User: The target is the integrase DNA-binding domain-containing protein of Helicobacter sp. 13S00482-2, and the binder is an antibody Fv.

Target: MTELEIKNAKPKEKDYFLSDIKGLRLLVHHLGYKYWQYRYTHQKRRKLINLGSYPHVSLLQARKKALEYQELILNH

Starting binder: VH: QVQLQESGPGLVKPSETLSLTCTVSGSTSEDDEWHWVRQPPGKGLEGLGVINNEGDADYNSALMSRVTISKDNSKSQVSLKMSSLTAADTAVYYCARDDPDTGLDVWGQGTTVTVSS VL: DIQMTQSPSSLSASLGDRVTISCSASQGILENLNWYQQKPDGTVKLLIYYAPFLYSGVPSRFSGSGSGTDYTLTISSLQPEDIATYYCQQSFSNVVTFGGGTKLEIK

Predicted complex (target, then binder):
Amino acid sequence: MTELEIKNAKPKEKDYFLSDIKGLRLLVHHLGYKYWQYRYTHQKRRKLINLGSYPHVSLLQARKKALEYQELILNH
Amino acid sequence: QVQLQESGPGLVKPSETLSLTCTVSGSTSEDDEWHWVRQPPGKGLEGLGVINNEGDADYNSALMSRVTISKDNSKSQVSLKMSSLTAADTAVYYCARDDPDTGLDVWGQGTTVTVSS
Amino acid sequence: DIQMTQSPSSLSASLGDRVTISCSASQGILENLNWYQQKPDGTVKLLIYYAPFLYSGVPSRFSGSGSGTDYTLTISSLQPEDIATYYCQQSFSNVVTFGGGTKLEIK
């Protein structure tokens, strides 16, 4: 995804997601909030980490956080 | 829409095995997971375990020696078996769908199980 | 398993009051914290997921907050239909665990 796509993502009746690198997605909440999430699988269970709000956490920062968590999960 | 309905015996004797079935209907995702949750009279909700569509199950550590959860995909059923029943196992038993994007967003109505001699 | 401690266990408030319910986990759960409403008839509904996110169809007077081990559910203006028991629940571990519940009554 791009910063322009994020800026142009408008709220809808239901929450929706924009996907990026493996595991990273942006929640576009129906009330207009935008949150970075990292989704992963641990011990056959699907998990989710909240990485912080857009625009405070930029796309670049969110990618960096996601890669850091991906490495930590692989070493567990 | 996903709908869940629990079924099984209402009265069971101590030391026997409880067998409950959750019938799943409606549109599901392969990523959905299925929980059993119970509630003793006047008490809170207690998770018993979870199973995914591949049959991988995880159990509450206090109960794992007595609880088995299984899934029959051909019948769209999730089953709970609990051995060595005591009066403490008297509760309402619920099944619930775990949507990986949110949580336990669909619940059955619950079925009441009384363990009494 | 991760223990969830919920307070208060019961609460009585007037219509229009701001209500706050607390939930504490025995370890960090990385905002894997949901809130549920159980009506007197036993019906259970998801209210809030992953700490602050309002589930679709849930009134905006409900909000969630928190991080680490400490989480809060807030009802900004109590309505008659909010008579229920409220549970927090962690999904960080493979087996979910619930708080002890908060029974909410209207004066």

Where do they meet?

Model: Mostly on the target's strands. Acidic heavy-chain residues face R25, R39, K44, R45 and R46, while the light chain covers L27, Y35 and L48. H: and L: mark the binder's heavy and light chains, each numbered sequentially; unprefixed residues are the target's. All structures and effects here are computed predictions, not measurements.

User: Explain what H:D56W + H:D58Y + L:N32F does to binding.

Model: H:D56 forms a salt bridge with K44, H:D58 grazes R45, and L:N32 hydrogen-bonds to the L48 backbone. The mutant is predicted to impair binding severely, with no reliable pose. Removing acids beside basic residues may contribute.

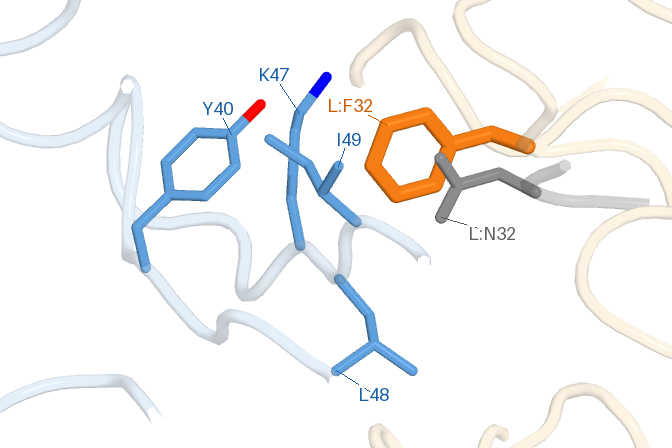
L:N32F near Y40, K47, L48 and I49, with the old side chain gray, the new one orange and the target blue. The close-ups each come from a single predicted structure, whose polar contacts are dashed; some don't hold up in repeat predictions, and the text doesn't count them.

User: How would you describe the impact of H:D58P + H:P100V + L:F92L?

Model: H:D58 skims R45, H:P100 rests against R46, and the L:F92 backbone hydrogen-bonds to K47. The predicted impact is negative. The pose is too uncertain to show which swap matters.

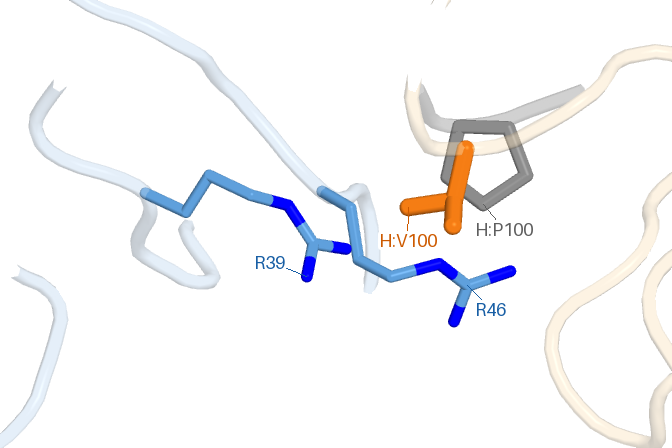
H:P100V beside R39 and R46.

User: With H:D56N + L:E31F + L:F53L, does the binder become less sticky?

Model: H:D56 pairs with K44, L:E31 brushes N50, and L:F53 lies against L27 and Y35. Yes, it is predicted to be far less sticky, with no dependable pose. Asparagine cannot form the K44 salt bridge, which is one possible cause.

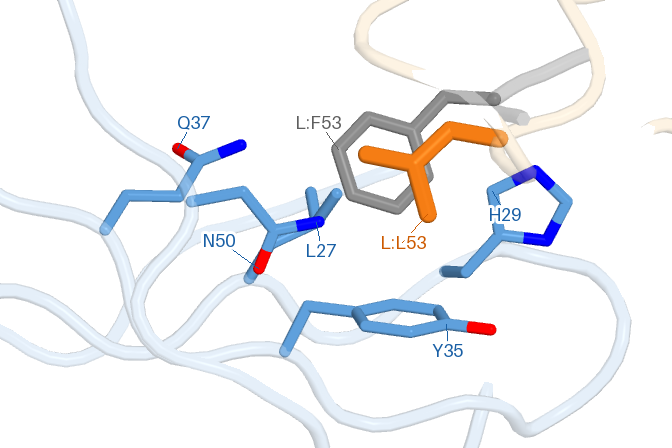
L:F53L among L27, H29, Y35 and N50.

User: What does H:A57P + L:E31Q do?

Model: H:A57 has no lasting contact, and L:E31 just reaches N50. The pair is predicted to enhance binding. The proline grazes R45, the glutamine still only brushes N50, and H:D31 gains a salt bridge with R39. That may help, though neither swap is isolated. Both carry forward into the best design so far.

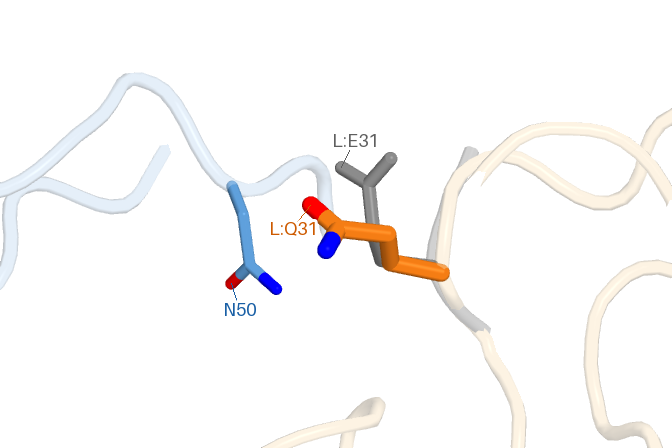
L:E31Q beside N50.

User: What is the impact of H:E30H + H:V50F + L:L54Y?

Model: H:E30 makes no steady contact, H:V50 skims R45, and the L:L54 backbone hydrogen-bonds to H29. The predicted impact is strongly negative against the best design so far. The larger rings might crowd the interface, but there is no trustworthy pose to check.

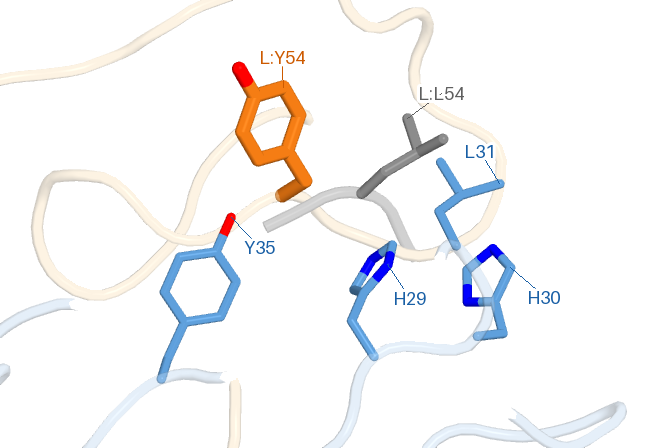
L:L54Y near H29, H30, L31 and Y35.

User: Does L:Y55L make the binder less sticky?

Model: L:Y55, in CDR-L2, only grazes H30. No, the mutant is predicted to be stickier, and the swap is kept. Leucine is just as marginal a contact, but L:S56 gains a hydrogen bond to H30, and L:Q31 to N50. The smaller side chain may let the neighbouring loops settle against the target.

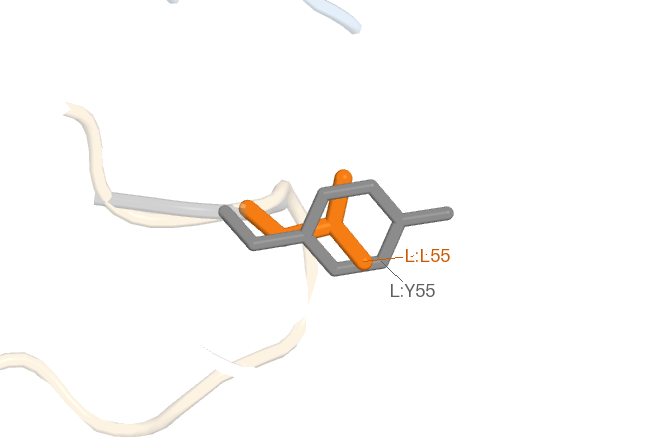
L:Y55L, with no target residue close enough to draw.

User: Explain what L:L30F + L:S56N does.

Model: L:L30 brushes L48. L:S56 touches K14 and hydrogen-bonds to H30 and the E13 and D15 backbones. The pair is predicted to impair binding. Phenylalanine finds no steady contact, asparagine loses the H30 bond, and L:Q31 and L:F53 lose their hold on N50. Either larger side chain could be disturbing the fit.

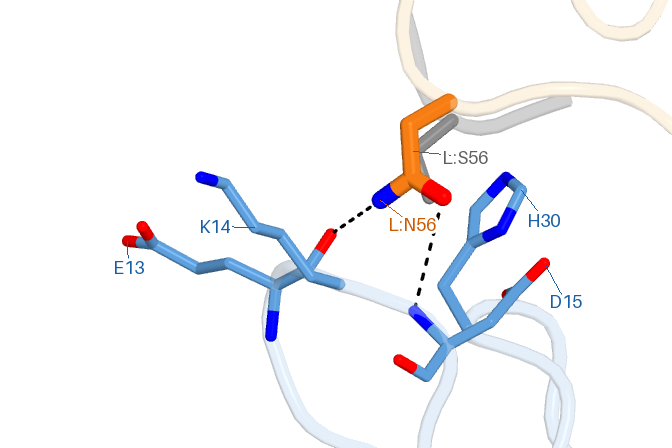
L:S56N near E13, K14, D15 and H30.

User: How would you describe the impact of H:D32I?

Model: H:D32, in CDR-H1, hardly reaches R46. The predicted impact is negligible, and the swap is not kept. Isoleucine makes no lasting contact, and H:E33 loses its salt bridge with R45. This particular acid seems dispensable, perhaps because it is so peripheral.

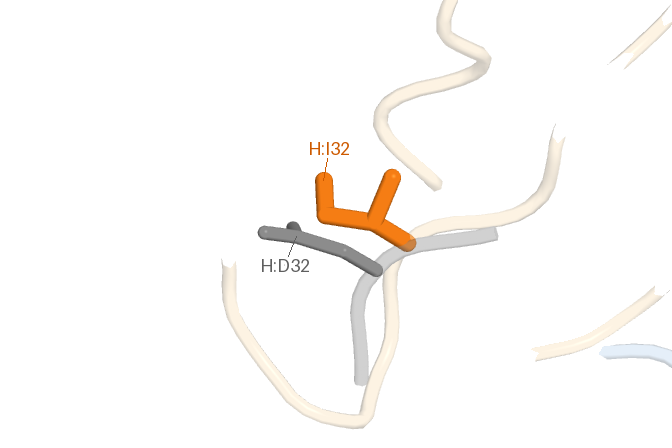
H:D32I, with no target residue within drawing range.

User: With L:P52L + L:F53L, is the binder less sticky?

Model: L:P52 has no stable contact, while L:F53 covers L27, H29, Y35 and N50. Yes, it is predicted to be less sticky. L:L52 reaches Y35 and L:L54 reaches L31, but L:L53 misses N50. The L:Y50 backbone bond to N50 and the L:S56 contact with K14 also go. Losing proline's rigidity might unsettle CDR-L2.

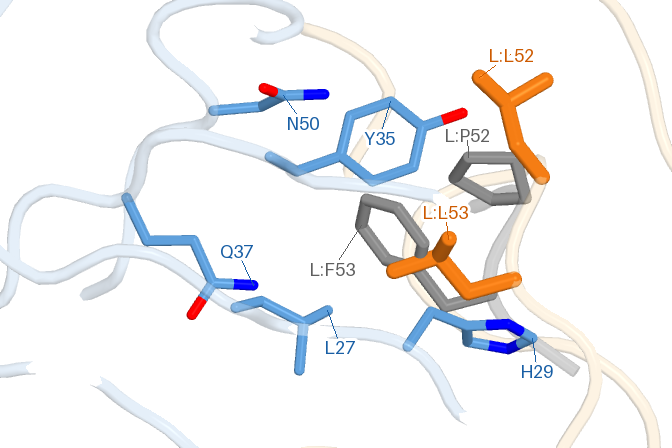
L:P52L + L:F53L near L27, H29, Y35 and N50.

User: What does H:D32Y + L:N94Y do to binding?

Model: H:D32 skims R46, while L:N94, in CDR-L3, lies against R45 and hydrogen-bonds to K47. The pair is predicted to impair binding greatly. H:Y32 stays marginal, and L:Y94 keeps only the R45 contact. Backbone bonds from H:D56 to R45 and L:F92 to K47 vanish too, suggesting that a bulky ring displaces this stretch.

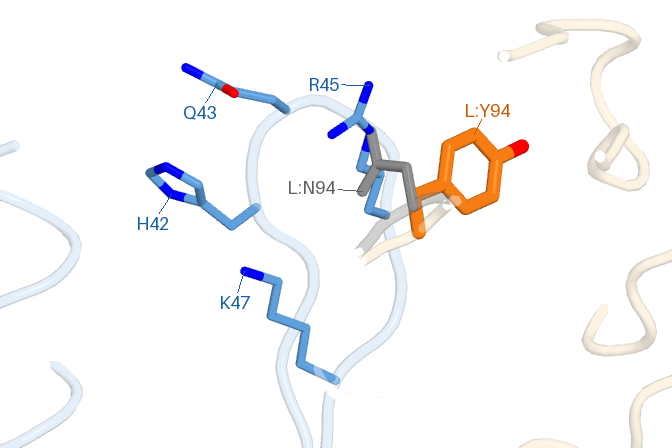
L:N94Y near H42, Q43, R45 and K47.

User: And the impact of L:Y50F + L:N94T?

Model: L:Y50 rests on L48 and bonds to N50 through its backbone; L:N94 engages R45 and K47. The predicted impact is strongly negative. The packing survives, but the bonds to N50 and K47 go, as do the H:D58 salt bridge with R45 and the L:S56 bond to H30. Neither tyrosine nor threonine reproduces asparagine's K47 bond, so its amide may matter.

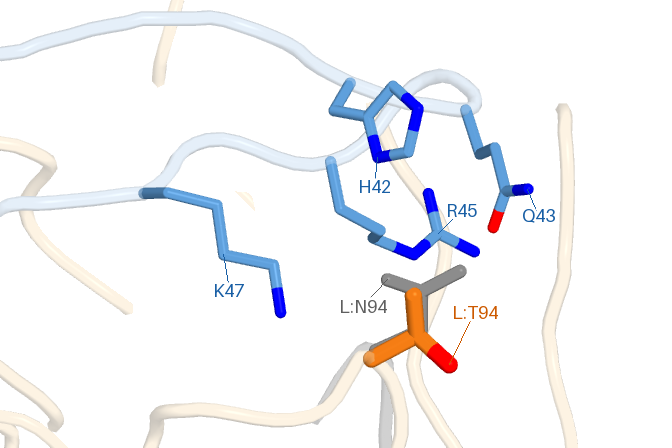
L:N94T near H42, Q43, R45 and K47.

User: Does L:L30M + L:Y50H make it less sticky?

Model: L:L30 grazes L48, and L:Y50 engages L48 and N50. Yes, by prediction it is less sticky. Histidine preserves tyrosine's contacts and methionine reaches I49. However, H:D31 slips off R46, H:E33 loses its R45 salt bridge, and L:Q31 loses its N50 bond. The local contacts do not explain the decline.

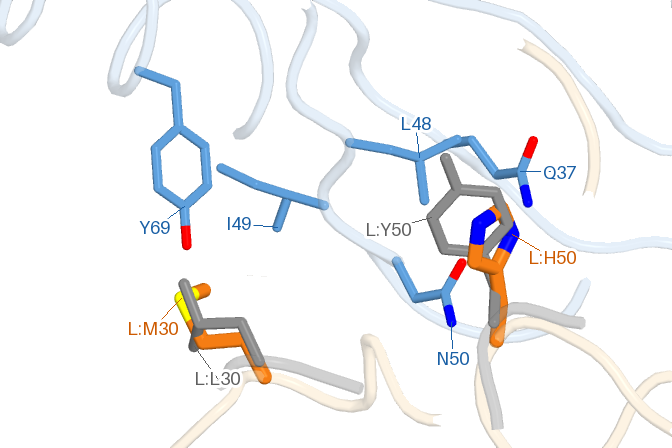
L:L30M + L:Y50H near Q37, L48, I49 and N50.

User: Explain what H:V50E + L:Y50I + L:L55Q does.

Model: H:V50 skims R45, L:Y50 engages L48 and N50, and L:L55 brushes H30. The mutant is predicted to impair binding sharply. Glutamate forms no salt bridge with R45, and H:E33 loses its own. Isoleucine keeps L48 but drops the N50 bond. L:Q55 stays marginal, L:Q31 leans on N50, and L:S56 loses its K14 contact and H30 bond. An extra acid apparently needs more than a nearby arginine, though the blame may be shared.

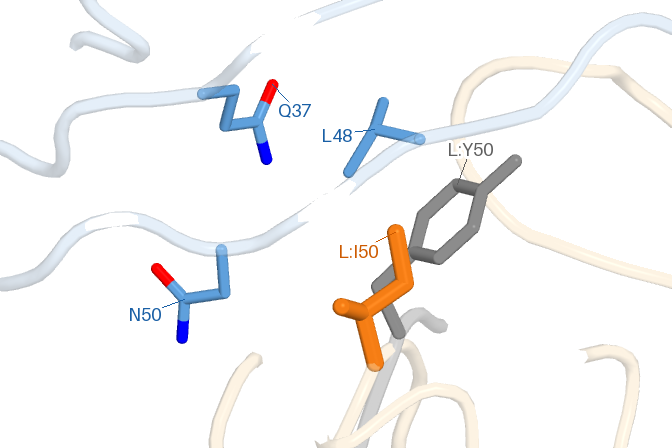
L:Y50I near Q37, L48 and N50.

User: How would you describe the impact of H:D56E + L:N32M?

Model: H:D56 pairs with K44 and bonds to R45 through its backbone, while L:N32 hydrogen-bonds to the L48 backbone. Negative, the prediction says. Glutamate keeps aspartate's contacts, whereas methionine trades the hydrogen bond for packing against K47. That makes L:N32M the likelier cause.

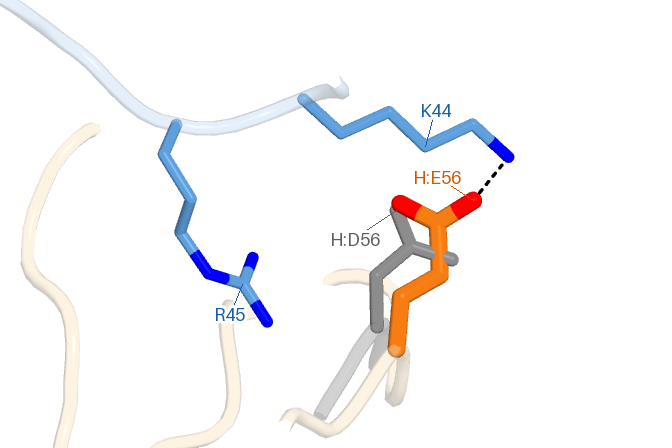
H:D56E beside K44 and R45.

User: With H:D101Q + L:S93P, does the binder become less sticky?

Model: H:D101, in CDR-H3, touches F17 and forms salt bridges with R25 and R39. The L:S93 backbone hydrogen-bonds to K47. Yes, it is predicted to be much less sticky, with no reliable pose. Glutamine lacks the charge, and proline restricts the backbone and removes its NH; either could be costly.

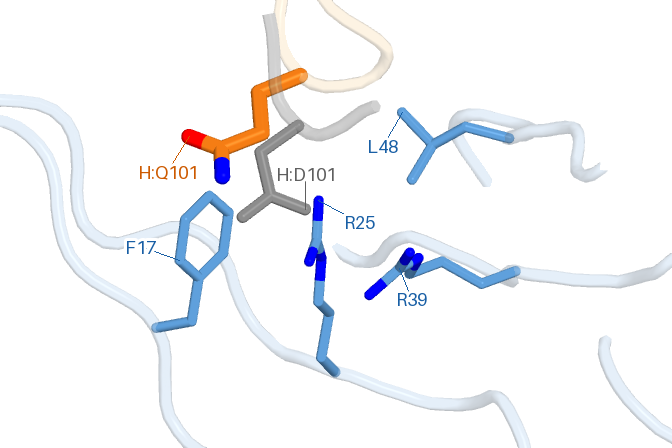
H:D101Q among F17, R25, R39 and L48.

User: What does H:P57A + H:P100W + L:F53L do?

Model: H:P57 grazes R45, H:P100 rests on R46, and L:F53 covers L27, H29, Y35 and N50. The mutant is predicted to enhance binding, and all three swaps are kept. Alanine still grazes R45, and leucine keeps everything but N50. Tryptophan spreads across R39, Y40 and R46 and hydrogen-bonds to the K47 backbone.

H:E33 gains a bond to the R46 backbone, L:Q31 packs against N50, and L:P52 meets Y35. Meanwhile, H:D31 stops packing against R46, L:Y50 loses its N50 bond, and L:S56 leaves K14. Tryptophan plausibly drives the gain, since its broad ring suits arginine side chains and L:F53L also appears in poorer mutants, but it is never tested alone.

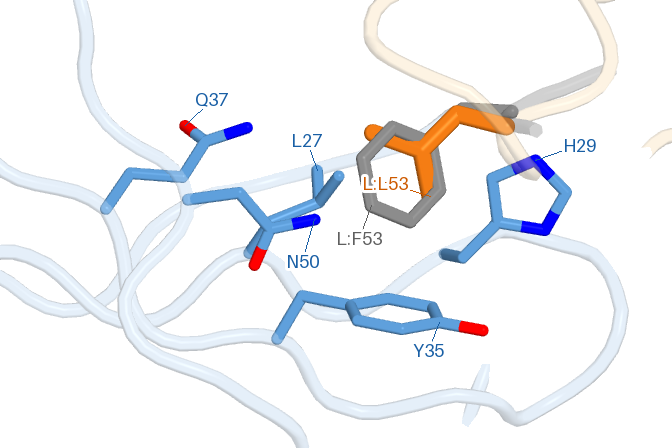
L:F53L among L27, H29, Y35 and N50.

User: Which design is best overall?

Model: That last mutant. It differs from the start by H:P100W + L:E31Q + L:F53L + L:Y55L, with H:A57 restored. It is predicted to bind far better than the start, with moderate confidence in the interface.

Final binder: VH: QVQLQESGPGLVKPSETLSLTCTVSGSTSEDDEWHWVRQPPGKGLEGLGVINNEGDADYNSALMSRVTISKDNSKSQVSLKMSSLTAADTAVYYCARDDWDTGLDVWGQGTTVTVSS VL: DIQMTQSPSSLSASLGDRVTISCSASQGILQNLNWYQQKPDGTVKLLIYYAPLLLSGVPSRFSGSGSGTDYTLTISSLQPEDIATYYCQQSFSNVVTFGGGTKLEIK

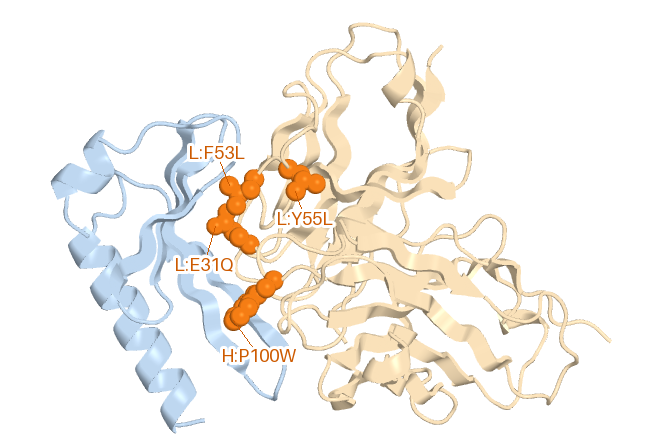
The whole final complex, with the target pale blue, the binder pale orange and side chains that differ from the start as orange spheres.

User: What does this target want from a binder?

Model: The predictions favor acids placed to pair with its basic residues: H:D101 with R25 and R39, H:D56 with K44, H:D58 with R45, H:E33 with R45 and R46, and H:D98 with R46. Within that patch, they favor tryptophan at H:100, lying over R39, Y40 and R46.

On the light chain, they favor amides at L:Q31 for N50 and L:N94 for Q43 and K47, with tyrosine at L:50 against L48. A hydrophobic CDR-L2, with L:P52, L:L53 and L:L54, suits L27, Y35 and L31, and leucine is preferred to tyrosine at L:55.

They argue against neutralizing H:D56 or H:D101, enlarging H:V50, putting hydrophobic side chains at L:32, and replacing L:Y50 or L:N94. Those warnings all come from combined swaps, so each individual cost remains uncertain.